A protein surface that mixes exposed hydrocarbon with charged and polar groups poses a double problem: a binder must cover the nonpolar parts without stripping water from polar groups that it cannot partner. The site considered here, on an oxidoreductase FAD/NAD(P)-binding domain-containing protein from Vibrio sp. 99-8-1, spreads such a mixture over helices, a strand and a loop. The binder is a nanobody of 122 residues. All structures and effects on binding described here are computed by a structure prediction model, not measured in a laboratory.

Target sequence: MPCSNRFQIEQNLFSKDQQTLVHAVRHFEDLVYQNEINQLLSKHPGKFKYVPIVSRETIDGMLSGRIPQLLNNRELEKAACLQLNKDQSFIYLCGNPDMVKSTSTTLNQLGFQKHRRSKTGHFSSENYWERKA

Starting nanobody: QVQLVESGGGLVQAGASLRLSCAASGSIDDSLNYAFGWYRQAPGKQRELVAAIMSRRDKTNYADSVKGRFTISRDRAKNMVYLQMNSLKPEDTAVYYCNFMGQRGPLLTVSWGQGTQVTVSS

The two are predicted to dock like this:
């Protein structure tokens, strides 16, 4: 797949270079094998935050659970040390259709609107393309 | 926070061995999750993982291209990470980088060394 379950926040509060990637993985070990993420972290030291959500083990201080729940209970914002708001945040959402749909629904319920060609919004989303057999 | 310095690279013939060393400085908290890794980058190619060693039980992983030939290890007392490279091939020619990936609260951080050149002549 060209993308995995990701929730990327572009934040204008402090610097247009500040970005946060929230990324769901199964184990801490999986972080080591993601060359793309390692390259992103090394390209922009101090300007790019990476917040993993580790689903299959308990790691003190790291997030676990699903992105919609972590948005609703504000644990995602707490871990990333930011506040999502419509004036200062743009959200890029990428992953499997179920995650994208449930996260988009949660963002709508929080007052965020999907960005469309005809109307400026606060987030955009991509699904992996599924081939028809 | 963690600083890394590689050494041990050089020019060798195919079939030879080299041992790369990585000296880590700074505080490394063994109660936290972290990993050391060796990556390599040949000219015109993307940097790729060669071997990694996890803080938890020193679990190791290797790229398929080096399994059975390369061994990653560490000396926790000296804060050293090693890559023993045996049966070297011309395709192993690259700059080799030491990498540290560690938890900082809910965040993940990385440190890289400056790299050491390994050249394997046919």
């Amino acid at each position: 797949m060209p993308c995995s379950n990701r929730f990327q926040i572009e934040q204008n509060l402090f610097s247009k270079d500040q970005q946060t990637l929230v990324h769901a993985v199964r184990h801490f070990e999986d972080l080591v094998y993601q060359n793309e993420i390692n390259q992103l972290l090394s390209k922009h030291p101090g300007k790019f935050k990476y917040v993993p959500i580790v689903s299959r083990e308990t790691i003190d201080g790291m997030l676990s659970g699903r992105i919609p729940q972590l948005l609703n209970n504000r644990e995602l914002e707490k871990a990333a040390c930011l506040q999502l708001n419509k004036d200062q945040s743009f959200i890029y959402l990428c992953g499997n259709p179920d995650m994208v749909k449930s996260t988009s629904t949660t963002l709508n319920q929080l007052g965020f609107q999907k960005h469309r060609r005809s109307k400026t919004g606060h987030f955009s989303s991509e699904n992996y393309w599924e081939r028809k057999a | 926070q963690v600083q890394l310095v590689e050494s041990g690279g050089g020019l060798v013939q195919a079939g030879a061995s080299l041992r790369l060393s990585c000296a880590a400085s700074g505080s490394i908290d063994d109660s936290l999750n972290y990993a050391f890794g060796w990556y390599r980058q040949a000219p015109g190619k993307q940097r790729e993982l060669v071997a990694a060693i996890m803080s938890r039980r020193d679990k190791t992983n290797y790229a398929d291209s080096v399994k059975g030939r390369f061994t990653i290890s560490r000396d926790r007392a000296k804060n050293m990470v090693y890559l023993q490279m045996n049966s070297l091939k011309p395709e192993d020619t690259a700059v080799y980088y030491c990498n540290f990936m560690g938890q900082r609260g809910p965040l993940l951080t990385v440190s890289w060394g400056q790299g050491t050149q390994v050249t394997v002549s046919s």

Numbering is sequential along each chain and follows no antibody scheme. In the starting model, the binder's first two complementarity-determining loops, CDR1 and CDR2, meet the target's helical residues Phe28, Glu29, Val32 and Tyr33. CDR3 reaches the target strand around Tyr50 and the loop around Met62, while the framework touches target Asn38 and Ser42. Each trial alters the best design so far, called the reference, and is judged against it.

Trial 1 makes the CDR3 replacement M101L, and the binder carrying it is predicted to attach less firmly. Binder Met101 lies against target Leu31, Val32 and Asn38, whereas the variant cannot be placed reliably. Leucine is also nonpolar, so the difficulty may lie in exchanging a slender, flexible chain for a shorter, branched one.

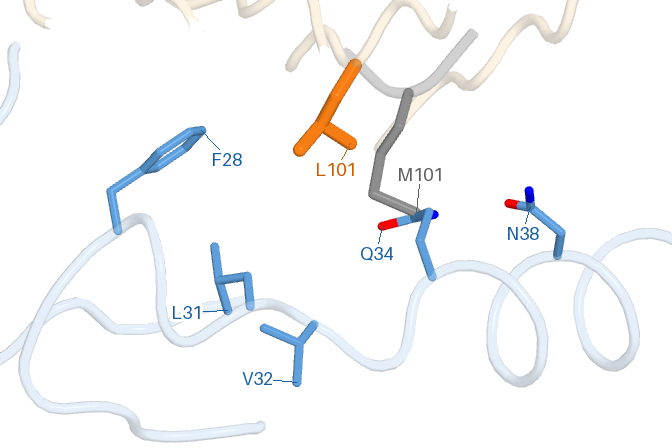
M101L beside target Leu31, Val32 and Asn38, with the old side chain in gray, the new in orange and target residues in blue. Throughout, dashed lines are the polar contacts of just the one model drawn; some don't hold up in repeat predictions, and the text doesn't count them.

Under M54Y in CDR2 and Q103F in CDR3, combined in trial 2, predicted binding is worse. In the reference, binder Met54 covers target Glu29 and Val32, while binder Gln103 hydrogen-bonds to the backbone of target Asp60 and rests on target Met62. Phenylalanine cannot make that bond, and either ring might crowd its site, but the variant's position is uncertain and neither replacement can be blamed alone.

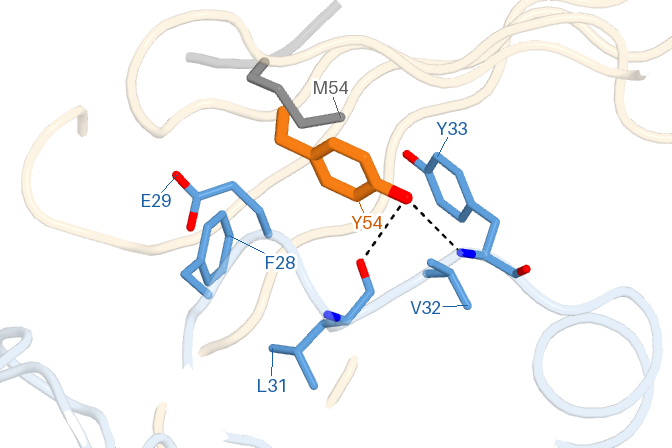
M54Y with target Phe28, Glu29, Val32 and Tyr33.

The modelled interface after L108F in CDR3, trial 3, is plausibly less stable. Binder Leu108 sits among target Phe28, Leu31 and Tyr50, and its backbone hydrogen-bonds to that of Tyr50. No dependable complex emerges with phenylalanine, whose rigid ring may be too large to fit while the backbones stay paired.

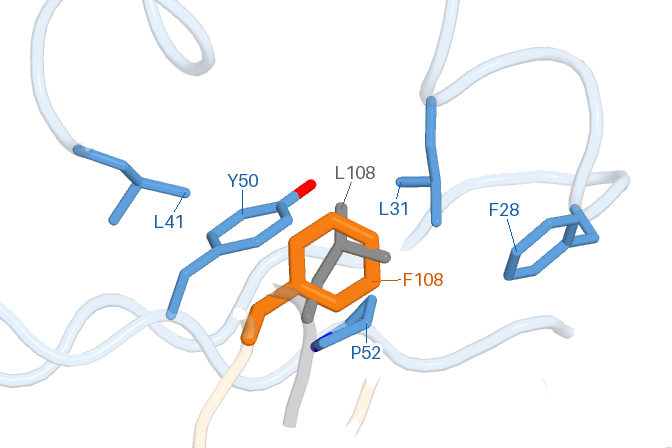
L108F among target Phe28, Leu31, Tyr50 and Pro52.

Carrying the CDR2 replacement K59F in trial 4, the binder is expected to attach less firmly. Its Lys59 lies along target Glu29 and forms a salt bridge with it. The variant's contacts are unresolved, but a phenyl ring offers the carboxylate no countercharge, a likely reason for the decline.

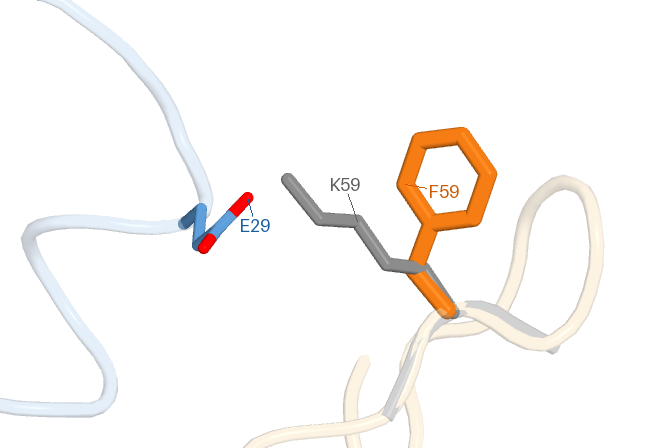
K59F near target Glu29, with the variant laid onto the earlier design's pose.

Under Y34N in CDR1, trial 5, computed binding is worse. Binder Tyr34 only grazes target Phe28, and the variant has no trustworthy placement, so the contacts do not explain the result.

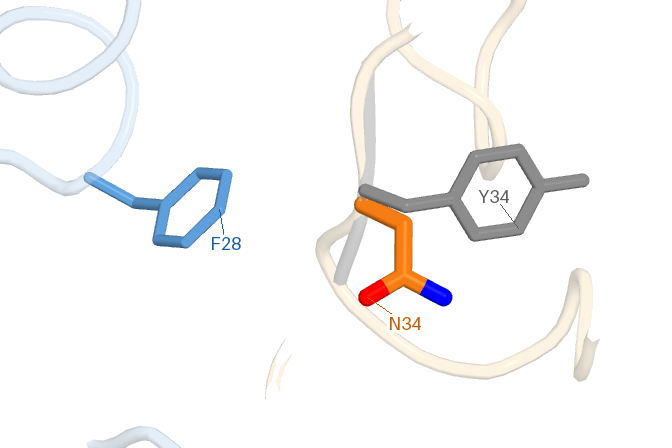
Y34N beside target Phe28.

After V110I in CDR3, trial 6, the interface is predicted to be more stable. Binder Val110 rests on target Leu41, whereas isoleucine, one carbon larger, reaches target Tyr50. In the binder's framework, Gln46 gains contact with target Gln39, and Leu49 makes a backbone hydrogen bond to target Asn35. The added bulk may fill a gap and reseat the nanobody somewhat. This variant becomes the reference.

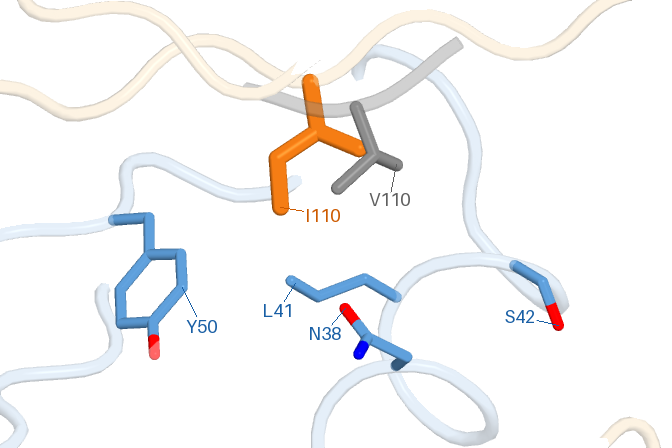
V110I with target Asn38, Leu41, Ser42 and Tyr50.

Trial 8 repeats Y34N on the new reference, and the binder is predicted to hold less firmly. Its Asn34 skims target Phe28 just as tyrosine does. Binder Ala52 gains contact with target Tyr33 and binder Arg57 forms a salt bridge with target Glu57, but binder Ile110 leaves target Tyr50. The binder's tyrosine may therefore act indirectly, perhaps by supporting loop shape, and new contacts alone do not guarantee improvement.

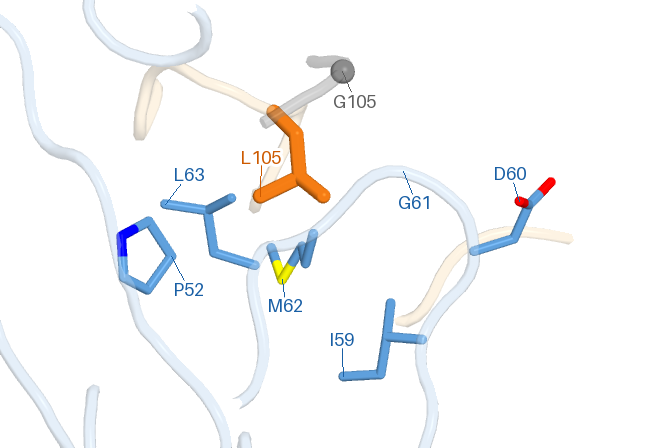
G105L near target Asp60, Gly61 and Met62, with the variant laid onto the earlier design's pose.

That repeat follows trial 7, which pairs Y34R in CDR1 with G105L in CDR3 on the same reference, and under which predicted binding is far worse. Binder Tyr34 has little contact with target Phe28, binder Gly105 merely brushes target Gly61 and Met62, and the variant cannot be positioned with confidence. Glycine may permit a turn that leucine resists, but the simultaneous loss of tyrosine leaves the cause open. Neither variant is kept.

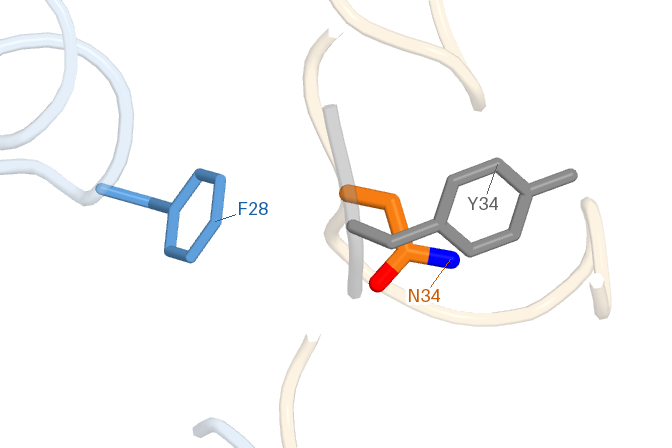
Y34N in trial 8, beside target Phe28.

The modelled interface after N61D in CDR2 and P106R in CDR3, trial 9, is far less stable. Binder Asn61 touches and hydrogen-bonds to target Tyr33, and binder Pro106 leans on target Ala79. Both replacements bring charge to uncharged partners, and losing proline may also loosen the loop. With no reliable structure for the pair, these possibilities cannot be separated.

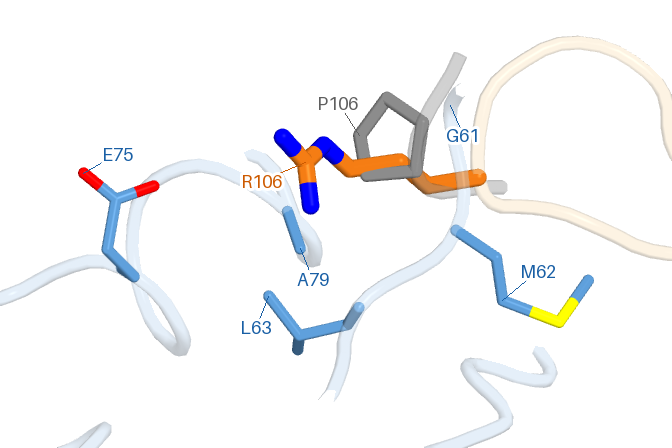
P106R with target Met62, Glu75 and Ala79.

Carrying M54I in trial 10, the binder is expected to attach about as firmly as the reference. Its Ile54 keeps methionine's contacts with target Glu29 and Val32 and adds target Phe28, while binder Met101 regains target Leu31. The extra contacts bring no clear advantage, and methionine stays.

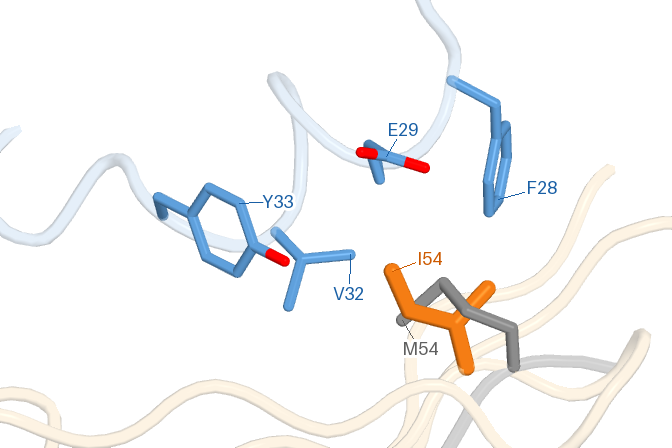
M54I among target Phe28, Glu29, Val32 and Tyr33.

Under Q103R, trial 11, computed binding is far worse. The reference's Gln103 bonds to the backbone of target Asp60 and lies against target Met62, but the arginine variant finds no convincing position. Arginine can also donate hydrogen bonds, so the site seems to suit the reach or neutrality of glutamine.

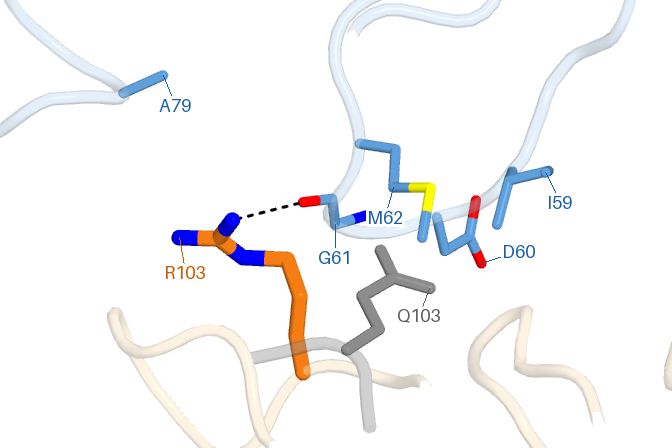
Q103R beside target Asp60, Gly61 and Met62.

The predicted interface after N61V, trial 12, is plausibly more stable. Binder Val61 gives up asparagine's hydrogen bond to target Tyr33 but stays against that residue, and binder Met101 picks up target Leu31. An exposed hydrogen bond competes with water and is often worth little, so a small nonpolar group may suit the ring better. N61V joins V110I in the reference.

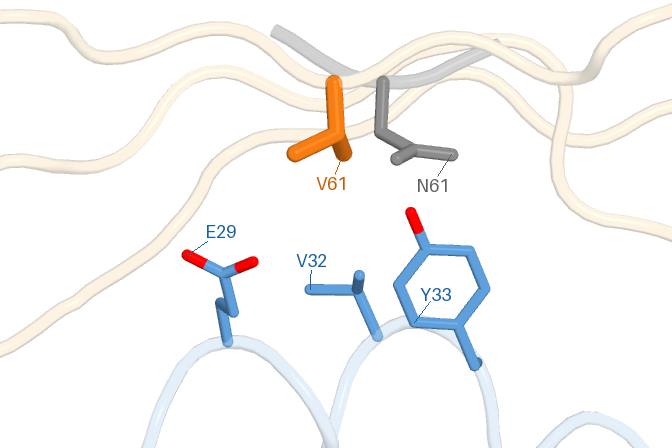
N61V with target Glu29, Val32 and Tyr33.

Trial 13 returns to M54I, and the binder is now predicted to attach far less firmly. Its Ile54 touches target Phe28 and Glu29 but loses methionine's contact with target Val32, and binder Trp112 parts from target Asn38. The same replacement is roughly neutral alongside binder Asn61, which suggests that the two CDR2 positions are coupled. With valine present, flexible methionine may adapt where branched isoleucine cannot.

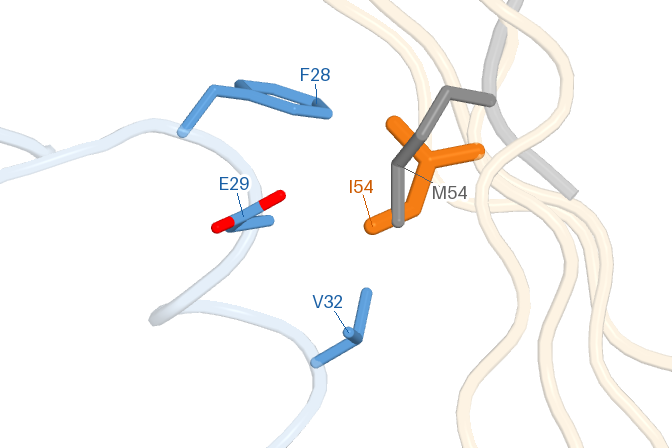
M54I in trial 13, with target Phe28, Glu29 and Val32.

Under N33V in CDR1 and V61R in CDR2, trial 14, predicted binding is far worse. In the reference, binder Asn33 touches target Phe28 and Ile59, and binder Val61 meets target Tyr33. The variant's arrangement is uncertain. A long, charged arginine may fit poorly in valine's place, although the CDR1 replacement could equally be responsible.

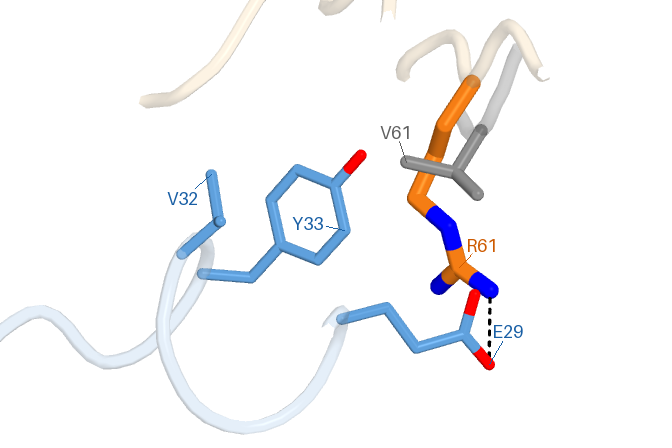
V61R near target Glu29, Val32 and Tyr33.

After L108I and T109D in CDR3, trial 15, the modelled interface is more stable. Binder Ile108 preserves the backbone bond to target Tyr50 and the packing against target Phe28, Leu31, Tyr50 and Pro52, and it also reaches target Met62. Binder position 109 makes no lasting contact as either threonine or aspartate. Better shape at unchanged volume is a reasonable reading, but an indirect effect of the aspartate cannot be excluded. Both replacements are carried forward.

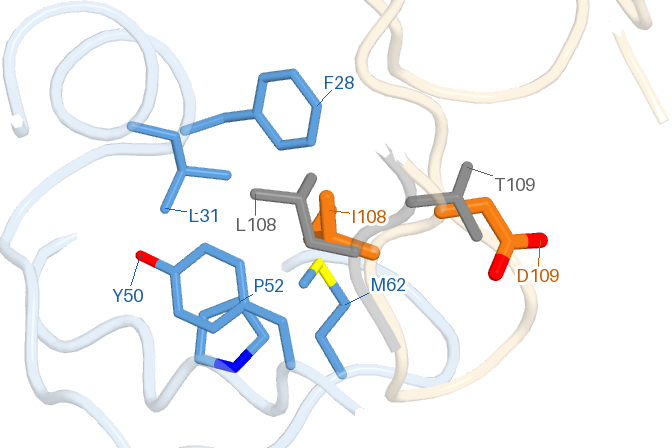
L108I and T109D with target Phe28, Leu31, Tyr50, Pro52 and Met62.

Carrying R56K in CDR2 and L107F in CDR3, the binder of trial 16 is expected to attach more firmly. Its Leu107 touches target Val51, whereas Phe107 spans target Lys49, Val51 and Ala80. Binder Lys56 loses arginine's marginal contact with target Glu57, and binder Asn33 regains target Ile59. The broad ring may cover more nonpolar surface, including the hydrocarbon stem of the target's lysine, though neither replacement is tested alone. Both are kept.

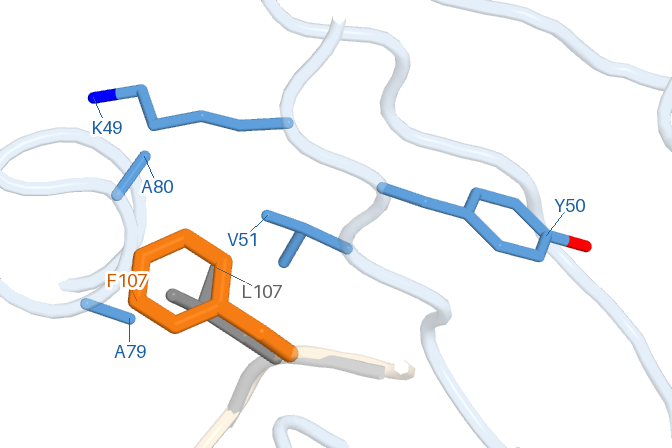
L107F beside target Lys49, Val51 and Ala80.

The best design overall thus carries R56K, N61V, L107F, L108I, T109D and V110I. Its predicted binding is far better than that of the starting nanobody, and its interface is modelled with confidence.

Final nanobody: QVQLVESGGGLVQAGASLRLSCAASGSIDDSLNYAFGWYRQAPGKQRELVAAIMSKRDKTVYADSVKGRFTISRDRAKNMVYLQMNSLKPEDTAVYYCNFMGQRGPFIDISWGQGTQVTVSS

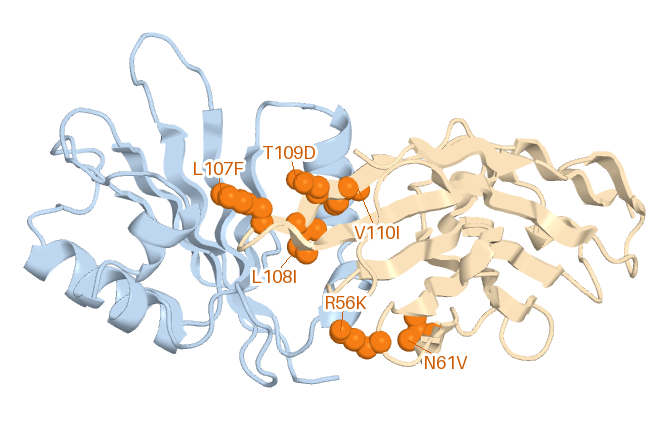
The whole final complex, with the target in pale blue, the binder in pale orange and side chains that differ from the start as orange spheres.

The predictions favor a closely fitted, largely nonpolar CDR3 face. On the binder, this means an aromatic ring at 107 over target Val51 and Ala80, an aliphatic residue at 108 with its backbone paired to target Tyr50, and isoleucine at 110, which rests on target Leu41 in the final model. Around target Val32 and Tyr33, they favor flexible methionines at binder positions 54 and 101 and a small nonpolar residue at 61. Polar groups are favored where binder Lys59 meets target Glu29 and binder Gln103 meets the backbone of target Asp60, and binder Tyr34 is best retained despite its slight contact. The predictions disfavor phenylalanine at binder positions 59 and 108, leucine at 101, arginine at 103, and isoleucine at 54 once valine occupies 61.